# Reshaping a minibinder against an Okeania metallopeptidase

A glutamate lying among three histidines, in the classic zinc-binding motif of metallopeptidases, was the most distinctive residue of this site. The target was a peptidase metallopeptidase domain-containing protein from an unclassified Okeania, possibly just one domain of it, and the binder was a 70-residue minibinder. All structures and outcomes described here were computed, not measured in a laboratory.

Target sequence: MYDILSGYTWDDIGVTYGFNTNVPIEMREKFHKAADDITGKTRLTLTESPTPDIFIGFADTQGFLALAHYPGEFLISGDIFLSPELLQQPERYQDFVVIHEFGHALGLGHTDRQDSVMTDNLTGMGVEQMSTQLTPLDTWAIETSYRDIVG

Starting binder sequence: KKLIFFFKKVVVDIIFKKNLALFYEFIDVDEIFEEFQKRGYDDVDRDELAELLKEYIDSLLNGAKSSLMR

Each step altered the working design, meaning the best binder so far, and was judged against it. Changed residues always belonged to the binder. At the outset, the model could not place the binder on the target with confidence.

## Step 1: p.Leu20Met and p.Ala21Gly

For p.Leu20Met with p.Ala21Gly, the model expected binding to hold at about the same level. Methionine offered a more flexible side chain and glycine a more flexible backbone, but loosening this loop left the binder without a reliable placement. Neither change was kept.

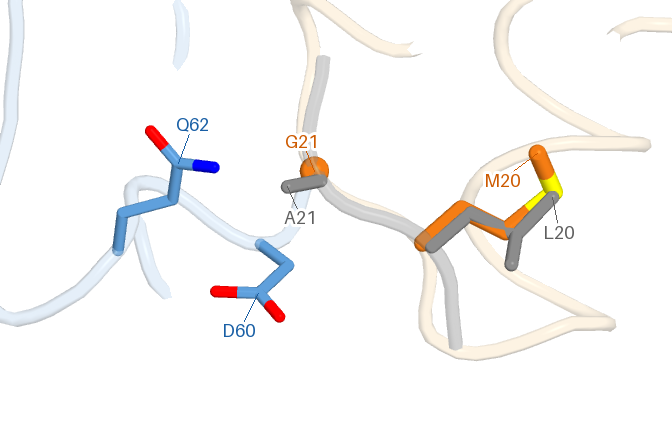
The p.Leu20Met and p.Ala21Gly changes with target Asp60 and Gln62, showing old side chains in gray, new ones in orange and target residues in blue. Here and below, any dashes link polar atoms that lie close in one sampled model; only those that persist from model to model count as bonds in the text.

## Step 2: p.Met69Asn

The p.Met69Asn change seemed to do nothing for predicted binding. It replaced a hydrophobic loop residue near the binder's C-terminus with a polar amide. Neither version docked convincingly, leaving no contacts to compare, and the starting sequence remained the working design.

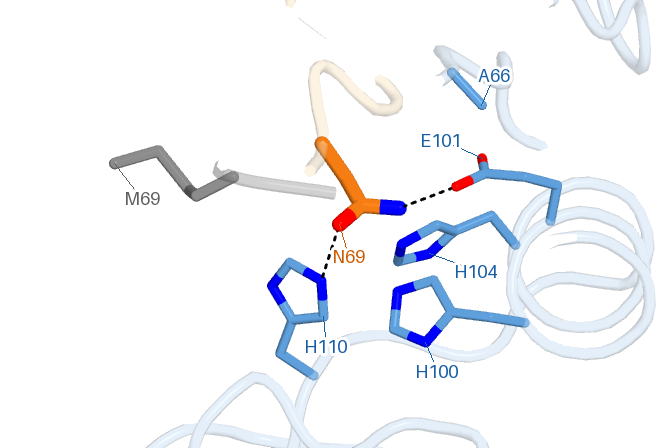
The p.Met69Asn change with target His100, Glu101, His104 and His110, the old binder overlaid on the new pose.

## Step 3: p.Gly63Ala

The computed verdict on p.Gly63Ala was improved binding. The binder now took up a definite position, with its loop residue Ala63 resting against target Phe74. Alanine's methyl group probably supplied a small hydrophobic surface for that ring while restricting a backbone that glycine had left mobile. The change was carried forward.

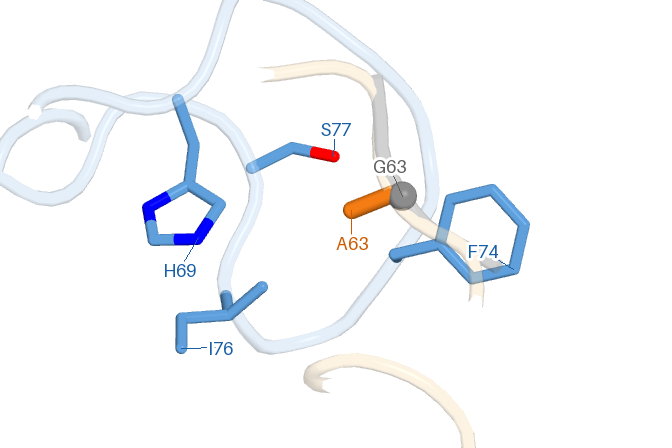
The p.Gly63Ala change with target His69, Phe74, Ile76 and Ser77.

## Step 4: p.Ser59Val

For p.Ser59Val, the model expected binding to fall sharply. Ser59, in the binder's third helix, had nestled against target Phe74, Leu75 and Ile76, hydrogen bonding to the Ile76 backbone. With valine, the binder lost its defined position. Although the neighbors were hydrophobic, this close approach to the target backbone apparently suited a small, polar residue. Serine stayed.

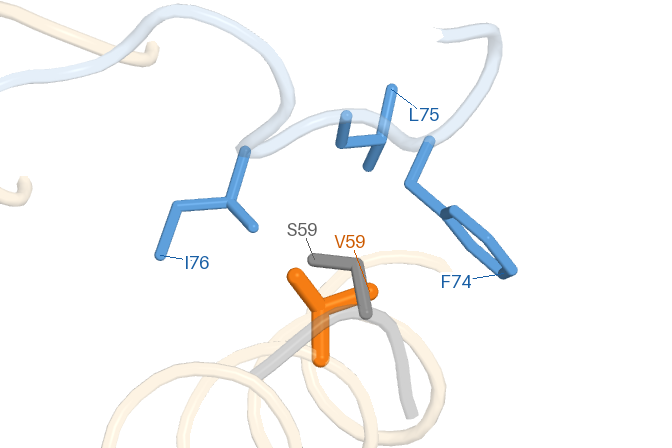
The p.Ser59Val variant overlaid on the earlier pose, with target Phe74, Leu75 and Ile76.

## Step 5: p.Lys9Gln and p.Ala64Pro

Together, p.Lys9Gln and p.Ala64Pro seemed to help predicted binding greatly. In the binder's first helix, Gln9 lay against target Phe55, as lysine had. In the loop, Pro64 preserved alanine's contacts with target Tyr8 and Tyr70, including the backbone hydrogen bond to Tyr70, and also reached Phe74. Elsewhere, binder Leu22 gained target Leu67, while binder Phe5 lost target Thr51.

Proline may have stiffened the loop while fitting its ring among the aromatics, though neither change was tested alone. Both entered the working design.

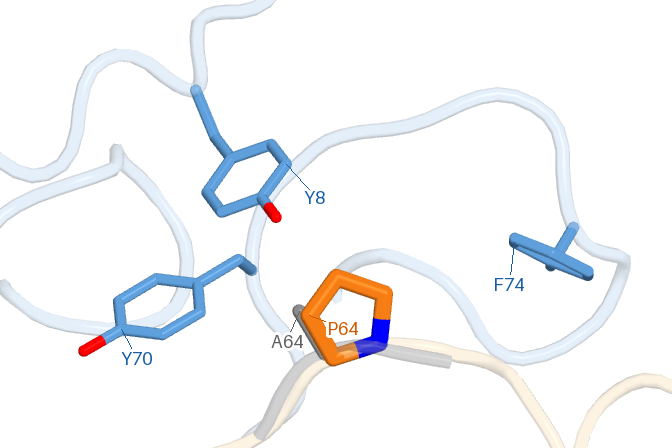
The p.Ala64Pro change with target Tyr8, Tyr70 and Phe74.

## Step 6: p.Lys8Ala and p.Tyr56Phe

The predicted verdict on p.Lys8Ala with p.Tyr56Phe was greatly reduced binding. Lys8, in the first helix, had touched target Phe55, hydrogen bonded to the Leu75 backbone and formed a salt bridge with Asp79. Tyr56, in the third helix, had leaned on target Leu75 and Ile76. No dependable complex remained. Losing lysine's interactions was the likelier cause, but tyrosine's hydroxyl disappeared at the same time. Both changes were dropped.

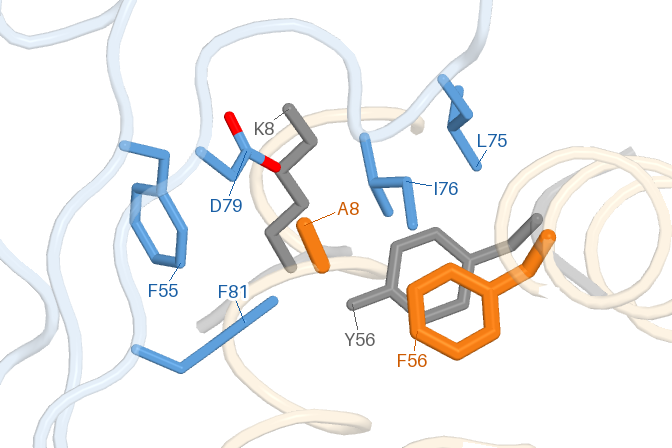
The p.Lys8Ala and p.Tyr56Phe changes with target Phe55, Leu75, Ile76 and Asp79.

## Step 7: p.Ser59Ile and p.Met69Ile

For p.Ser59Ile with p.Met69Ile, the model expected binding to drop steeply. Binder Ser59 had fitted against the target's Phe74 to Ile76 loop, and binder Met69 against target Phe64, but the variant could not be placed reliably. Crowding at position 59 would agree with the valine result, although position 69 may have contributed. The pair was discarded.

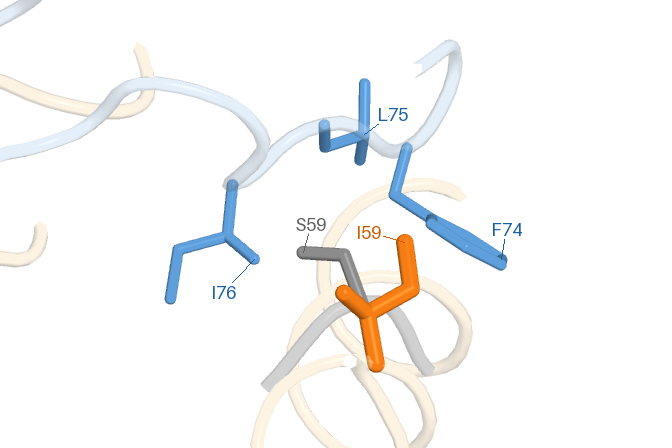
The p.Ser59Ile change with target Phe74, Leu75 and Ile76.

## Step 8: p.Leu22Met

The p.Leu22Met change seemed to make little difference to predicted binding. From a binder loop, Leu22 had covered a hydrophobic patch formed by target Ala59, Leu67 and Phe81, whereas methionine found no consistent partner. The contacts did not explain why that loss cost so little. Leucine was retained.

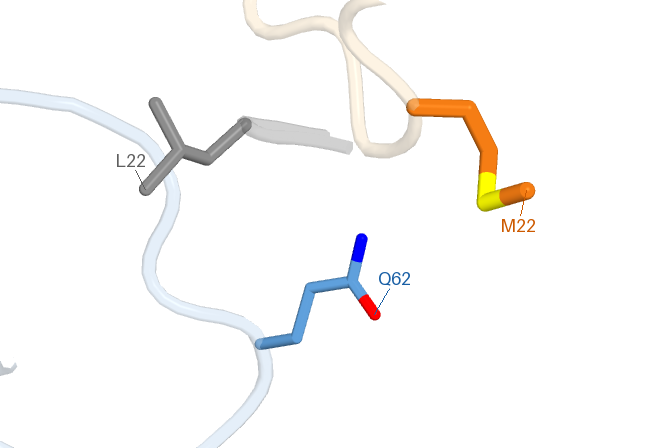
The p.Leu22Met change with target Gln62, the old binder overlaid on the new pose.

## Step 9: p.Lys8Leu and p.Ser59Thr

The modelled verdict on p.Lys8Leu with p.Ser59Thr was much weaker binding. The binder no longer settled into a clear position. Leucine could not replace lysine's bonds to target Asp79 and the Leu75 backbone. Threonine kept a hydroxyl but added a methyl group where serine had sat close to target Ile76. Either change could have been responsible, and neither was kept.

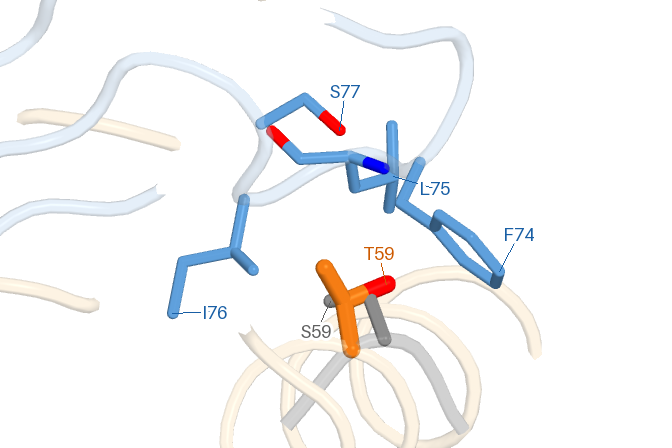
The p.Ser59Thr change overlaid on the earlier pose, with target Phe74, Leu75, Ile76 and Ser77.

## Step 10: p.Asp58Ile and p.Arg70Ile

For p.Asp58Ile with p.Arg70Ile, the model expected binding to hold. Asp58, in the third helix, had only grazed target Phe74, and isoleucine there made no lasting contact. The binder's terminal Arg70 had formed a salt bridge with target Glu85 and a hydrogen bond to the Gly63 backbone, whereas Ile70 rested on target Leu65. Binder Gln9 also reached target Asn20. New packing may have offset the lost polar bonds. The working design stayed as it was.

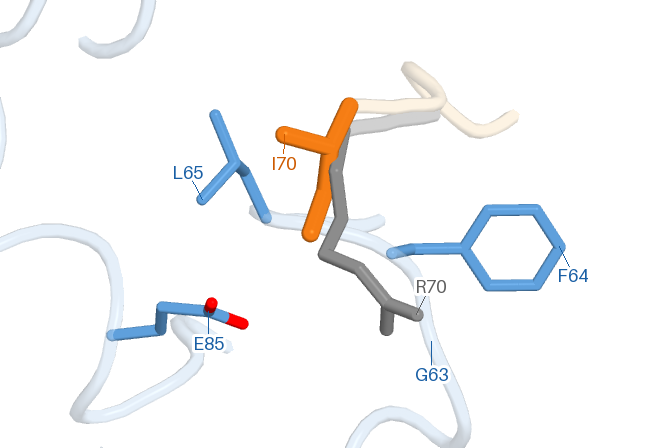
The p.Arg70Ile change with target Gly63, Leu65 and Glu85.

## Step 11: p.Phe16Leu and p.Phe23Thr

The p.Phe16Leu and p.Phe23Thr changes seemed to leave predicted binding where it was. Phe16, in the first helix, had spanned target Asn22, Phe58 and Pro84, while leucine reached only Phe58. In the following loop, Thr23 merely brushed target Gln62, on which phenylalanine had rested. Neither ring appeared essential, but the pair brought no gain and was set aside.

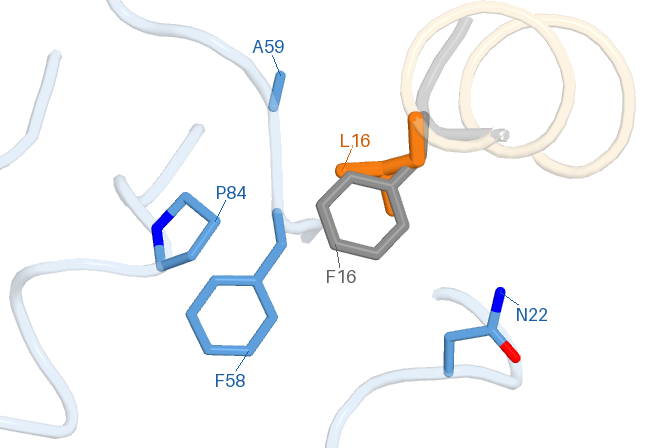
The p.Phe16Leu change with target Asn22, Phe58 and Pro84.

## Step 12: p.Ser66Ala

The computed verdict on p.Ser66Ala was essentially unchanged binding. In the binder's strand, alanine kept serine's backbone pairing with target Ala68 and its packing against Tyr70 and His104, but lost the hydrogen bond to His104. Binder Gln9 gained contact with target Asn20 and a hydrogen bond to the Phe19 backbone. Meanwhile, binder Leu22 left target Ala59 and Leu67, and binder Leu68 lost its backbone bond to target Leu65. The hydroxyl looked dispensable, though these shifts complicated the comparison. Serine remained.

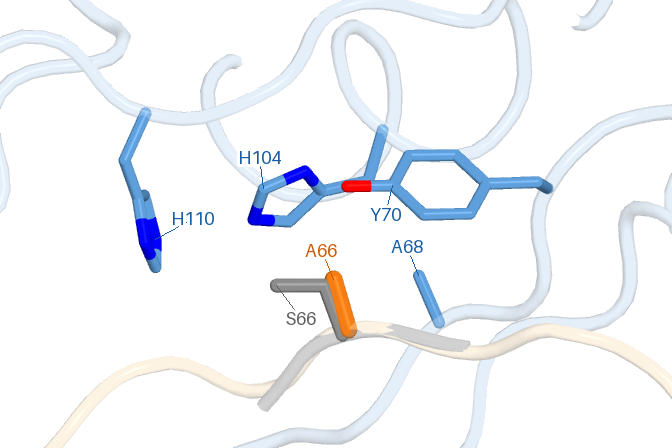
The p.Ser66Ala change with target Ala68, Tyr70 and His104.

## Step 13: p.Gln9Val

For p.Gln9Val, the model expected binding to fall. Both residues touched target Phe55, so the local contacts offered no explanation, although the distant salt bridge between binder Arg70 and target Glu85 disappeared. Valine, which branches close to the backbone, may have suited the first helix less well. Glutamine was kept.

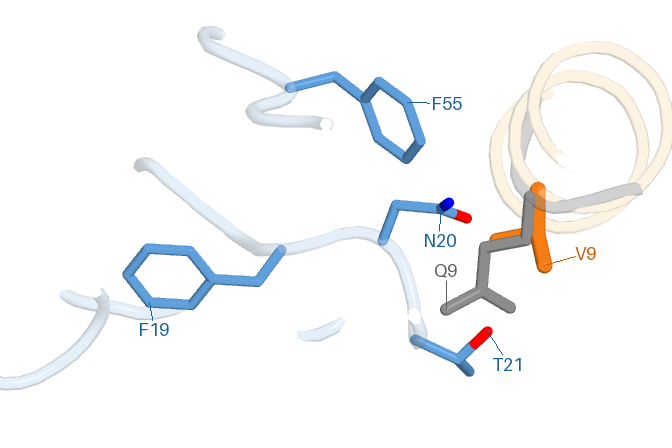
The p.Gln9Val change with target Phe19, Asn20 and Phe55.

## Step 14: p.Lys8Gln

The p.Lys8Gln change seemed to hurt predicted binding badly. Glutamine still touched target Phe55, but a hydrogen bond replaced the salt bridge to Asp79, and the bond to the Leu75 backbone vanished. Binder Leu22 and Tyr56 lost target Ala59 and Leu75, respectively, and binder Ser59 lost its bond to target Ile76, while binder Phe5 regained target Thr51.

This change isolated position 8 and suggested a need for lysine's positive charge and reach, which alanine and leucine had also lacked. Lysine stayed.

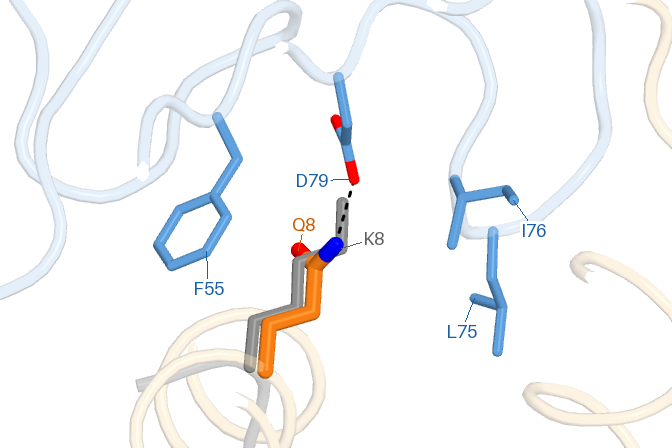
The p.Lys8Gln change with target Phe55, Leu75 and Asp79.

## Step 15: p.Tyr56Ile and p.Leu68Met

The predicted verdict on p.Tyr56Ile with p.Leu68Met was sharply reduced binding. Ile56 retained tyrosine's contacts with target Leu75 and Ile76. In the binder's strand, Leu68 had made backbone hydrogen bonds with target Leu65 and Ala66 and lain against Val97 and His100. Methionine gave up all of these for target Phe64 and Leu67. Binder Ser59 switched its hydrogen bond from target Ile76 to Leu75, binder Ala63 gained target Ile76, and binder Leu22 lost target Leu67.

Disrupted strand pairing was a plausible cause, but the smaller residue at position 56 could not be excluded. Neither change was adopted.

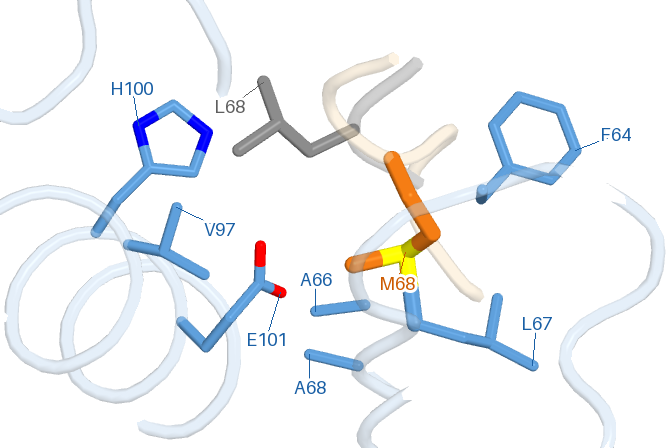
The p.Leu68Met change with target Phe64, Ala66, Leu67, Val97 and His100.

## Step 16: p.Phe5Tyr and p.Ser59Met

For p.Phe5Tyr with p.Ser59Met, the model expected binding to fall a long way. Phe5, in the first helix, had sat against target Pro50, Pro52 and Phe55, and the variant had no trustworthy placement. Tyrosine's hydroxyl may have been unwelcome on that nonpolar patch, or methionine may have crowded the target loop around Ile76 where serine had fitted. Both changes were discarded.

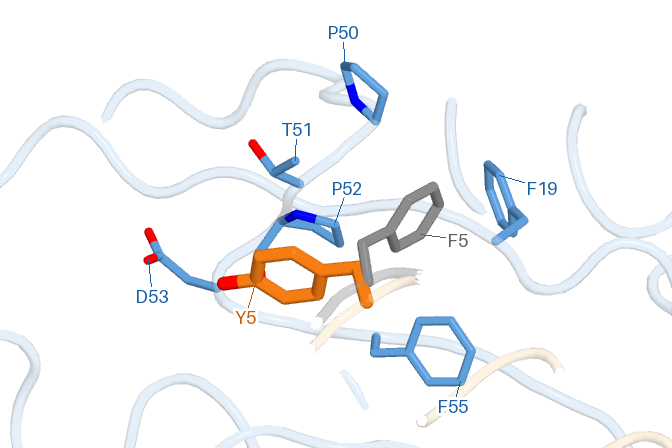
The p.Phe5Tyr change with target Pro50, Pro52 and Phe55.

## Step 17: p.Phe16Thr and p.Ala21Ser

The p.Phe16Thr and p.Ala21Ser changes seemed to help predicted binding greatly. Thr16 only skimmed target Asn22 and Phe58, giving up phenylalanine's fuller contact with them and with Pro84. In the binder loop, Ser21 kept alanine's contact with target Gln62 and added Asp60. Binder Lys8 and Phe23 gained packing against target Leu75 and Leu67, respectively. Binder Glu55 left target Leu75, and binder Ser59 lost its hydrogen bond to target Ile76.

A smaller residue at position 16 may have let the binder settle differently, and serine may have suited its polar neighbors, but their effects could not be separated. Both changes were carried forward.

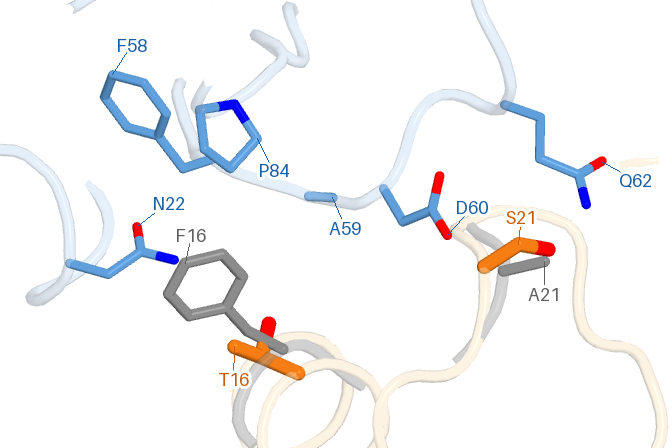
The p.Phe16Thr and p.Ala21Ser changes with target Asn22, Phe58, Asp60 and Gln62.

## The final design

The best design overall combined p.Lys9Gln, p.Phe16Thr, p.Ala21Ser, p.Gly63Ala and p.Ala64Pro. Its interface was modelled with confidence, and its predicted binding was far better than that of the starting binder.

Final binder sequence: KKLIFFFKQVVVDIITKKNLSLFYEFIDVDEIFEEFQKRGYDDVDRDELAELLKEYIDSLLNAPKSSLMR

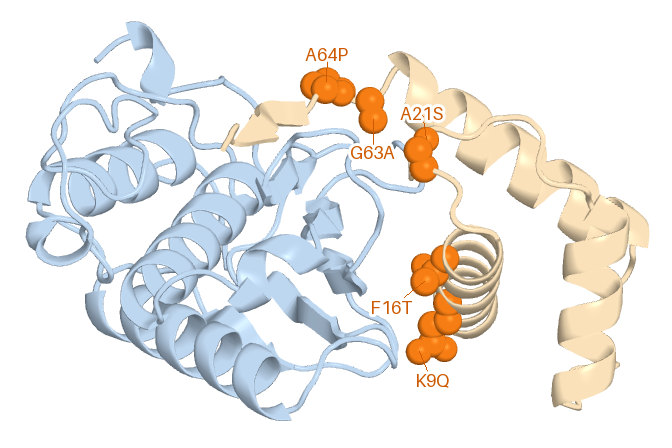
The whole final complex, with the target in pale blue, the binder in pale orange and side chains that differ from the start as orange spheres.

## What this target wanted from a binder

The predictions most clearly favored lysine at binder position 8, paired with target Asp79, and a small serine at position 59, against target Phe74 to Ile76. Size probably mattered more than hydrogen bonding at 59, since the final design lacked that bond. They also favored compact, nonpolar residues beside target Phe74: alanine at 63 and proline at 64, the latter tested only alongside Gln9. Small polar residues at 16 and 21 were likewise favored as a pair.

The modelled interface also rested on binder Phe5 against target Pro50, Pro52 and Phe55, on binder Tyr56 against target Leu75 and Ile76, and on a binder strand that paired with the target backbone through Ser66 and Leu68. Binder positions 22, 23, 58, 66 and 70 tolerated the replacements tried.

The predictions argued against valine at position 9 and, with less certainty about the cause, against replacing Tyr56 and Leu68 together. Above all, they favored designs that neither removed the positive charge at position 8 nor added bulk at position 59.